# Editing a nanobody against a cupin type-2 domain-containing protein

The target is a bacterial cupin type-2 domain-containing protein: MDVTNYFPGDEMNLIDLGDGIKRKVTAYSDNLMCVEVHFEEGAVGALHSHPHEQITYILSGRFEFNIGGTKKILSAGDSTYKQPNIEHGAVCLEPGVLLDIFTPSRADFL

The starting nanobody, numbered sequentially along its chain: QVQLVESGGGSVQAGGSLRLSCAASGYISSSDVMAWFRQAPGKGDERVAVIVTGFDYINYADSVKGRFTISQDNAKNTVYLQMNSLKPEDTALYYCASSKGSSSKKRFENWGQGTQVTVSS

Predicted structure:
Amino acid sequence: MDVTNYFPGDEMNLIDLGDGIKRKVTAYSDNLMCVEVHFEEGAVGALHSHPHEQITYILSGRFEFNIGGTKKILSAGDSTYKQPNIEHGAVCLEPGVLLDIFTPSRADFL
Amino acid sequence: QVQLVESGGGSVQAGGSLRLSCAASGYISSSDVMAWFRQAPGKGDERVAVIVTGFDYINYADSVKGRFTISQDNAKNTVYLQMNSLKPEDTALYYCASSKGSSSKKRFENWGQGTQVTVSS
Repeated sequence: MDVTNYFPGDEMNLIDLGDGIKRKVTAYSDNLMCVEVHFEEGAVGALHSHPHEQITYILSGRFEFNIGGTKKILSAGDSTYKQPNIEHGAVCLEPGVLLDIFTPSRADFL
Repeated sequence: QVQLVESGGGSVQAGGSLRLSCAASGYISSSDVMAWFRQAPGKGDERVAVIVTGFDYINYADSVKGRFTISQDNAKNTVYLQMNSLKPEDTALYYCASSKGSSSKKRFENWGQGTQVTVSS
């Protein structure tokens, strides 16, 4: 019925996932989702895969990504692309925030 | 469930070297972080070295930087700690631990029983 266009950041919940990682869904529709993921130093986004396409933009900090077995260190202003079902993960080298964009939406985050 | 067994401890004179091994049984595909800790008599635990499986991340305590080297042999599910230029203050019970997704001390879920290292002056 209704489409939500505005997602004030102070109304969206920062959820503690444990292991030095917190997550906040910042905005979404059925087909698109934007998520902040906050990492402490040394926290690991474990290697995993999913059917969603994903872009990650690094808002702050420094991270080593492993995408399909290829490793690269990235920092604020850098981005990654993950095609459907590619194995990927990251380790936080300096505390920071990733902005994850998914299509379609991660219904499991809601 | 991961079980961790340490070996390679012993007695050595200051300036000597030892190599510790931590063998993991059970599959550790979901355990991304391996670490060595030590506990000296009357002191709390110190995280000595950390290695993250699938990444190049390694971290050392300042007290051991340049003297200790952590490494991993994934084919053998074994983590090593090469300890060089040993000092009497390195005397401790050394034990390994594993974690799913964090190198934070509070997040380690699996712990070995430890192997004693004694360094005499």

All structures and binding effects here are computed predictions, not measurements.

## R107Y

Is the nanobody edit R107Y a neutral change for predicted binding? No, it is beneficial. In CDR3, arginine packs against the target's G18 and D19. Tyrosine lies against D19 and G20 and adds a hydrogen bond to the G20 backbone, so a flat ring with a polar tip seems to suit this target loop. This mutant becomes the template for further edits.

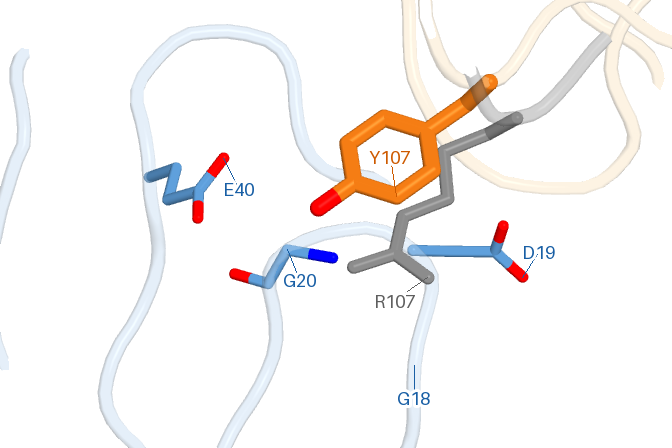
R107Y beside target G18, D19, G20 and E40, with the old side chain gray, the new one orange and the target's residues blue. Dashes in these pictures mark polar contacts in a single prediction; some don't hold up in repeat predictions, and the text doesn't count them.

## F55D

Can F55D be made without losing predicted binding? No, it drops sharply, and no reliable pose emerges. The CDR2 phenylalanine rests on the target's L47, E64, N66, G89, A90 and V91. Aspartate probably fails to cover this broad patch, and it would bring a negative charge near E64.

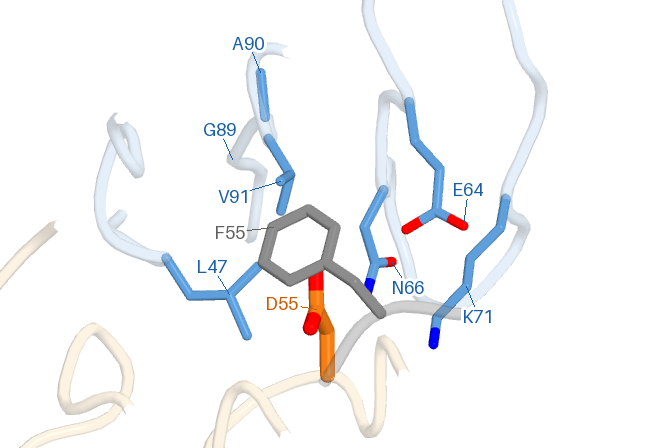
F55D with target L47, E64, N66 and G89 to V91.

## G54R

After G54R, does predicted binding go down? Yes, a long way, and the complex cannot be modelled with confidence. This CDR2 glycine hydrogen-bonds through its backbone to the target's N66. Arginine may crowd the spot or disfavor a backbone shape that glycine adopts easily.

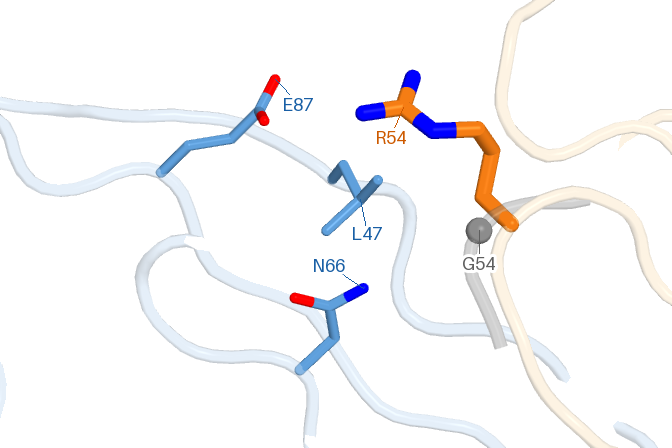
G54R with target L47, N66 and E87.

## S30L

Does S30L tend to improve or spoil predicted binding? It seems to do neither. The CDR1 serine only grazes the target's L47, whereas leucine packs against it. That extra hydrophobic contact apparently adds little, and the template keeps serine.

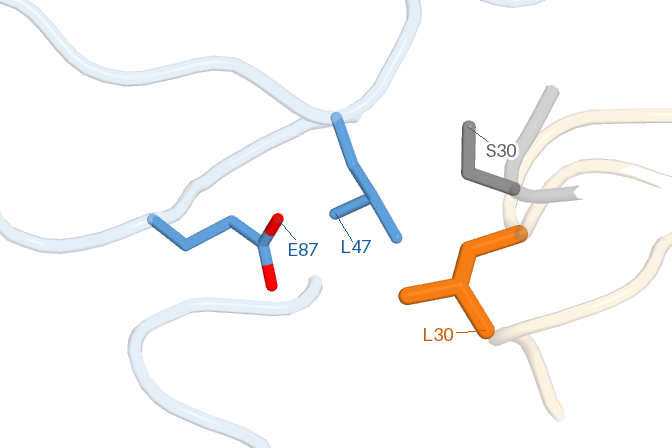
S30L with target L47 and E87.

## V52I/Y107K

Is V52I/Y107K predicted to bind more strongly or more weakly? Far more weakly, with no dependable pose. In the template, V52 of CDR2 nestles against the target's V44 and V91, while Y107 holds the loop at D19 and G20. Isoleucine could overfill the first site and lysine lacks the ring used at the second, but their effects cannot be separated.

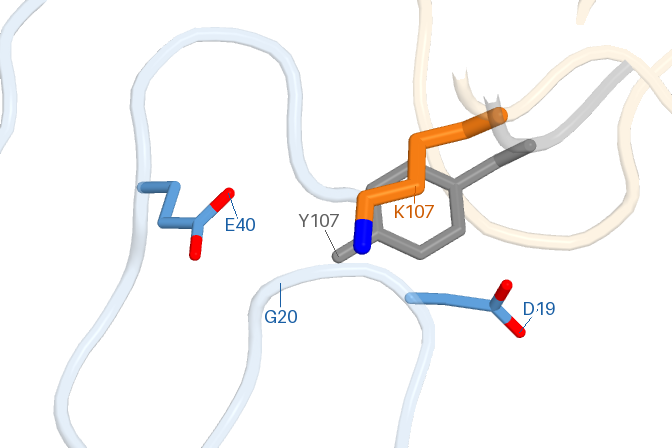
The Y107K edit with target D19, G20 and E40.

## Y57R/G101D

Would Y57R/G101D make the binder better? Probably not; it is predicted to be much worse, and its placement is uncertain. Y57 in CDR2 covers the target's V91 and L93 and bonds through its backbone to E64. G101 in CDR3 shares a backbone hydrogen bond with the target's V44. Both edits put charge beside hydrophobic strand residues, so either could be responsible.

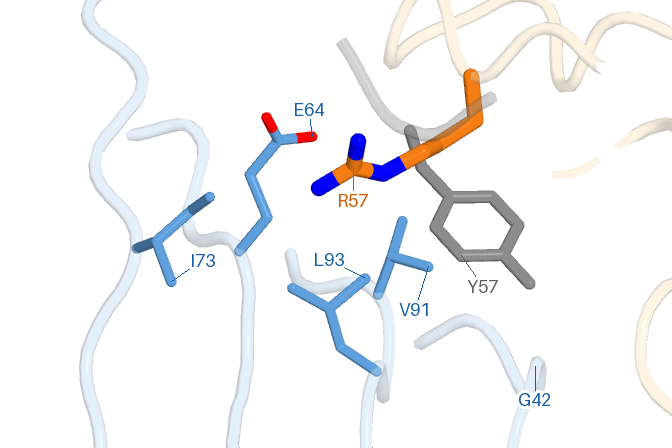
The Y57R edit with target G42, E64, I73, V91 and L93.

## S31G/G54H

Is S31G/G54H neutral for predicted binding? No, it is detrimental. The CDR1 serine packs on the target's A46, whereas glycine merely brushes V44. Histidine at 54 retains the backbone bond to the target's N66. Lost packing at 31 or strain at 54 could each outweigh the contacts gained by the nanobody's S30 and D56.

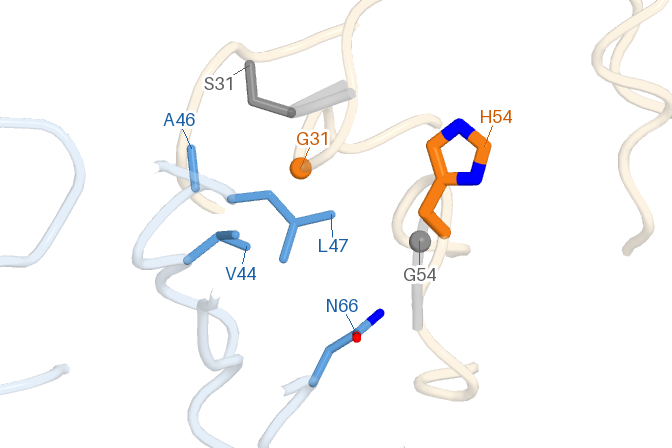
S31G/G54H with target V44, A46, L47 and N66.

## G54Y

Can G54Y be introduced without a cost in predicted binding? No, binding likely drops. Tyrosine reaches the target's L47, but the backbone bond to N66 disappears, as does the one from the nanobody's Y57 to the target's E64. The ring seems to gain its contact by unsettling CDR2.

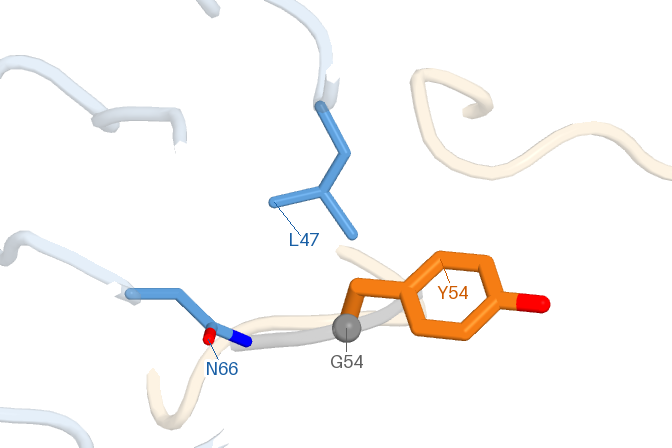
G54Y with target L47 and N66.

## S30R

Does predicted binding fall after S30R? No, it rises. Arginine packs on the target's L47, which serine hardly reaches, and forms a salt bridge with E87. Leucine offered the packing without a gain, so the charge pair is the likely benefit. Other contacts shift too, including a new hydrogen bond from the nanobody's Y107 to the target's E40. This mutant is now the template.

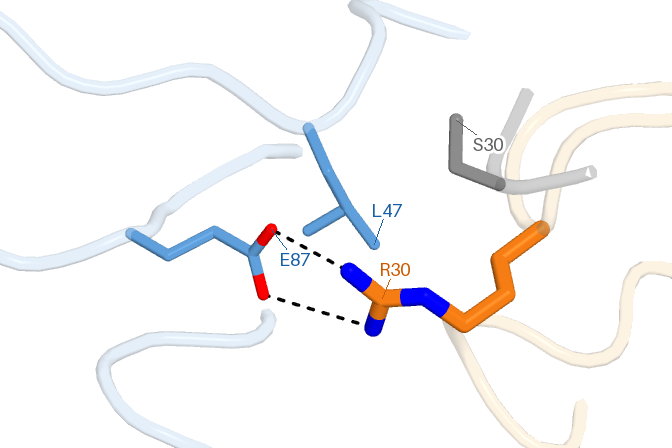
S30R with target L47 and E87.

## V33I

Is V33I expected to improve binding or spoil it? It spoils it badly. The CDR1 valine sits just within reach of the target's V44, and isoleucine packs against that residue. The contacts do not explain the loss, though the extra bulk might disturb the nanobody's own loops.

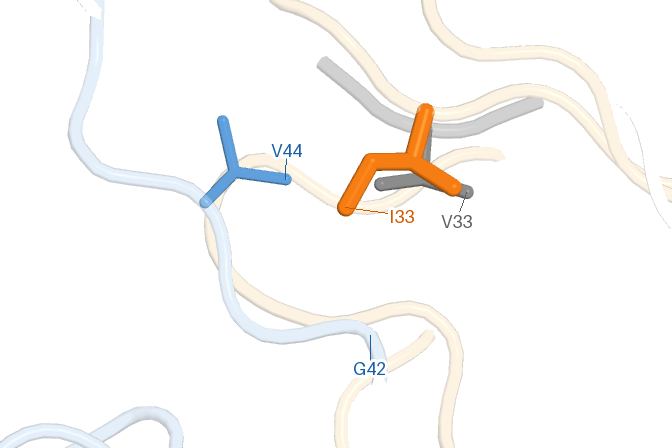
V33I with target G42 and V44.

## S31G/S102K

Which word fits the predicted binding of S31G/S102K, stronger or weaker? Weaker, by a wide margin, and no trustworthy pose is found. S31 in the template packs on the target's A46 and hydrogen-bonds to the L47 backbone. S102 in CDR3 lightly touches the target's D19 and E41 through V44. Glycine removes the side chain at 31 and lysine may not fit at 102, but neither edit is tested alone.

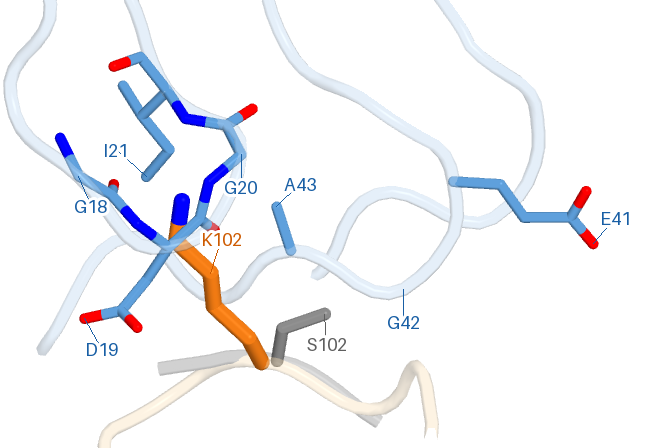
The S102K edit, laid onto the template's pose, with target G18 to I21 and E41 to A43.

## G54S

Would G54S give a better binder? Probably not; the prediction is far worse. Serine keeps the backbone bond to the target's N66 and packs on L47, while the nanobody's R30 loses its own L47 contact. Since small and large replacements both fare poorly, glycine's backbone freedom may matter more than size alone.

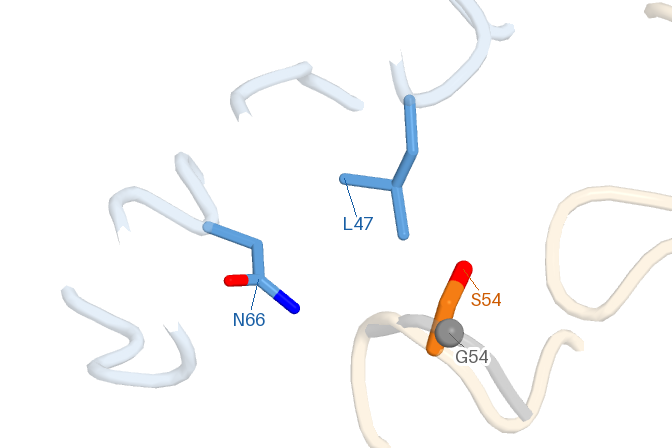
G54S with target L47 and N66.

## Y57N

As far as predicted binding goes, is Y57N neutral? No, it is highly detrimental. Tyrosine spans the target's V91 and L93. Asparagine still touches L93 and gains packing and a backbone bond with E64, but leaves V91. Even a new salt bridge from the nanobody's K106 to the target's E40 does not compensate, which suggests that covering the hydrophobic pair matters more.

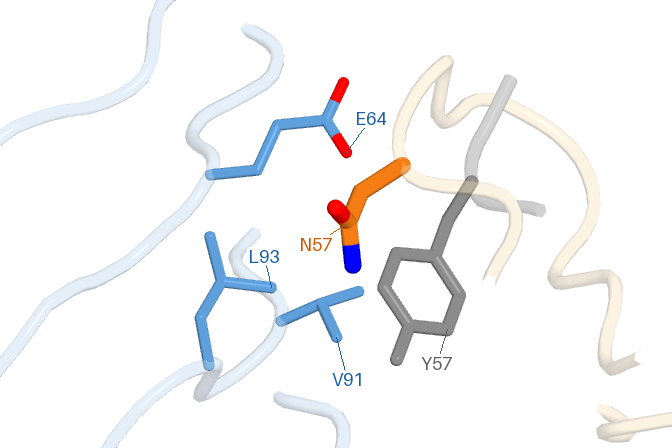
Y57N with target E64, V91 and L93.

## R30N

Can R30N be adopted with no loss of predicted binding? No, binding likely weakens. Asparagine still packs on the target's L47 but, being short and uncharged, gives up the salt bridge to E87. This supports the idea that arginine's reach and charge are what count.

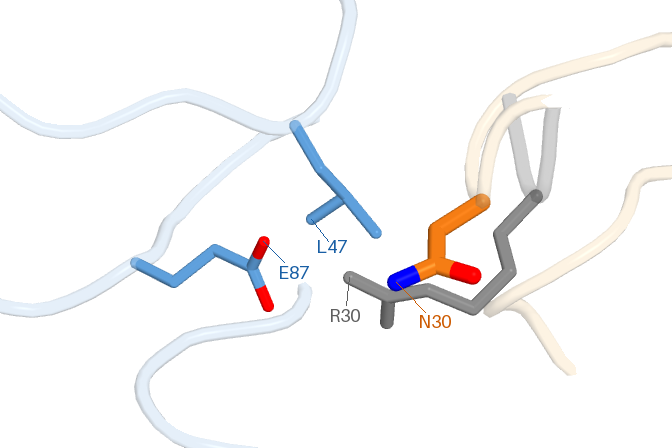
R30N with target L47 and E87.

## Y107R

Does Y107R send predicted binding down? Yes, it does. Tyrosine packs on the target's D19 and G20 and hydrogen-bonds to E40, whereas the restored arginine makes no lasting contact with the target. Nearby acidic residues are apparently not enough to hold a flexible, positive side chain in place.

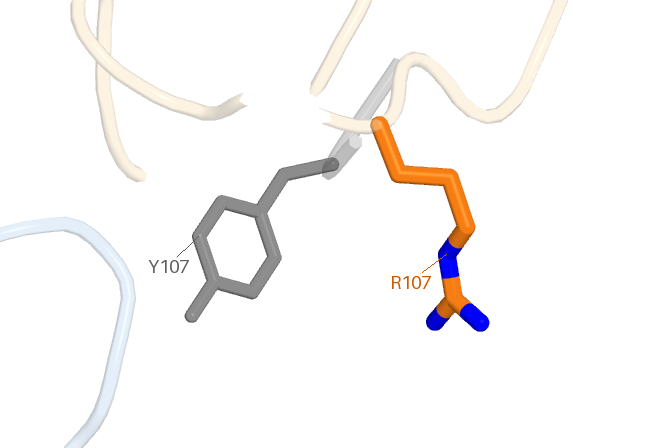
Y107R, with the old binder laid onto the new pose and no target residue close enough to draw.

## T53L/S103T

Does T53L/S103T tend to help or harm predicted binding? It tends to help. Position 53 in CDR2 has no consistent target contact before or after. In CDR3, threonine keeps serine's backbone hydrogen bond to the target's G42 and adds packing there, plausibly through its extra methyl group. The nanobody's S31 also gains contact with the target's L47, and V52 with V44. Neither edit can take sole credit, and both enter the template.

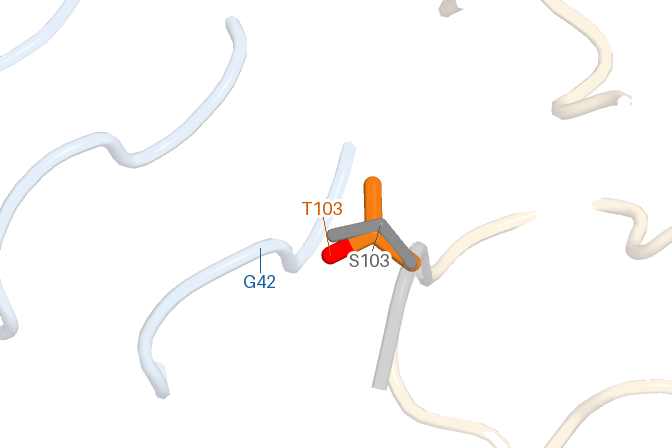
The S103T edit with target G42.

## V52D/G54A

Should V52D/G54A bind more strongly or more weakly in the model? Much more weakly, and no convincing pose appears. Aspartate puts a charge where valine meets the target's V44 and V91, while alanine replaces the glycine that bonds to the target's N66. Either change could account for the loss.

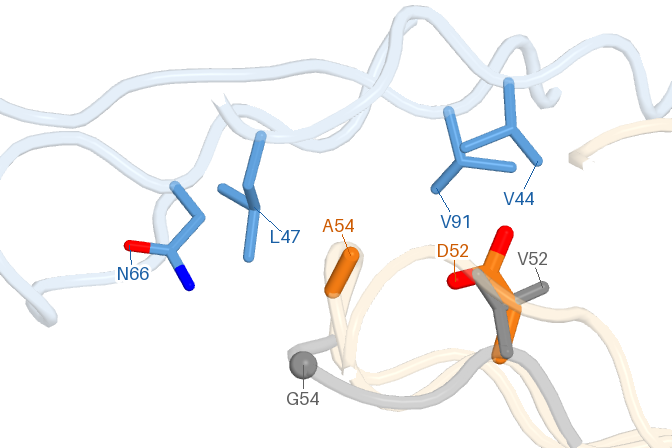
V52D/G54A, laid onto the template's pose, with target V44, L47, N66 and V91.

## T103I

Would T103I improve the binder? Probably not; predicted binding looks worse. Isoleucine preserves both the backbone bond and the packing with the target's G42. In CDR2, however, D56 loses its salt bridge to the target's K71, and Y57 slips off V91. The bulkier side chain may shift how the nanobody sits.

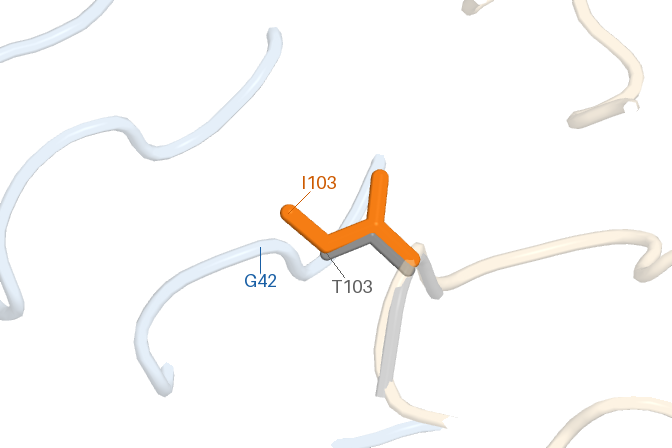
T103I with target G42.

## R30W/F55Y

Is R30W/F55Y a neutral change in predicted binding? No, it is severely detrimental. Tryptophan forfeits the salt bridge to the target's E87 and finds no stable replacement. Tyrosine keeps most of phenylalanine's packing and hydrogen-bonds to the backbones of the target's G45 and A90, but leaves L47. The nanobody's S31 also loses its hold on the target's L47. With both edits present, tyrosine's own effect remains unknown.

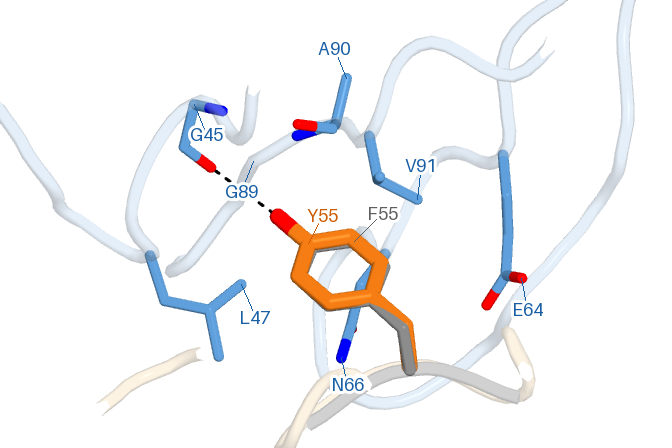
The F55Y edit with target G45, L47, E64, N66 and G89 to V91.

## The resulting design

The best design carries S30R/T53L/S103T/R107Y. It has a confidently modelled interface and is predicted to bind far better than the starting nanobody.

Its sequence: QVQLVESGGGSVQAGGSLRLSCAASGYISRSDVMAWFRQAPGKGDERVAVIVLGFDYINYADSVKGRFTISQDNAKNTVYLQMNSLKPEDTALYYCASSKGSTSKKYFENWGQGTQVTVSS

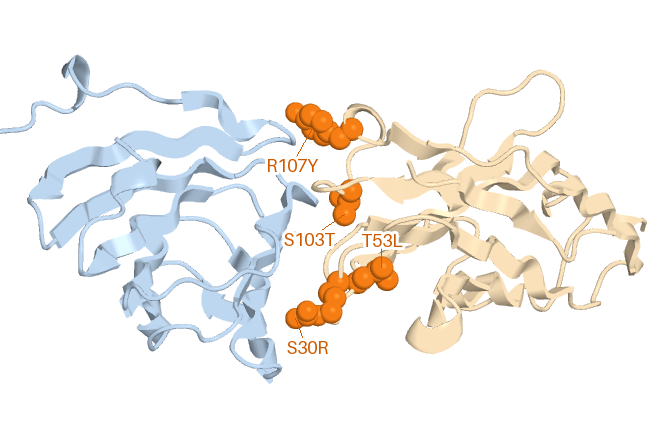
The final complex, with the target pale blue, the binder pale orange and the side chains that differ from the start as orange spheres.

## What this target wants from a binder

The predictions favor a hydrophobic CDR2 surface over the target's strands. The nanobody's F55 covers the patch around G89 to V91, Y57 spans V91 and L93, and V52 meets V44 and V91. Aromatic rings appear to suit 55 and 57, where the small polar replacements are very costly. Valine is the safest choice at 52, although its alternatives appear only in double mutants. Position 54 is best left as glycine, since every mutant that replaces it fares worse.

Around this core, the predictions favor well-placed polar contacts. Arginine at 30 pairs with the target's E87, S31 bonds to the L47 backbone, and D56 pairs with K71. In CDR3, G101 and T103 make backbone bonds to the target's V44 and G42, with threonine preferred to isoleucine at 103. Tyrosine at 107 lies against the target's D19 and G20 and reaches E40. L53 accompanies T103, with no demonstrated role of its own.

The modelled results argue against placing charge on the hydrophobic core, enlarging V33 to isoleucine, or giving up the salt bridge at 30. Extra packing alone is a poor guide: new contacts from leucine at 30, isoleucine at 33 and tyrosine or serine at 54 bring no predicted gain.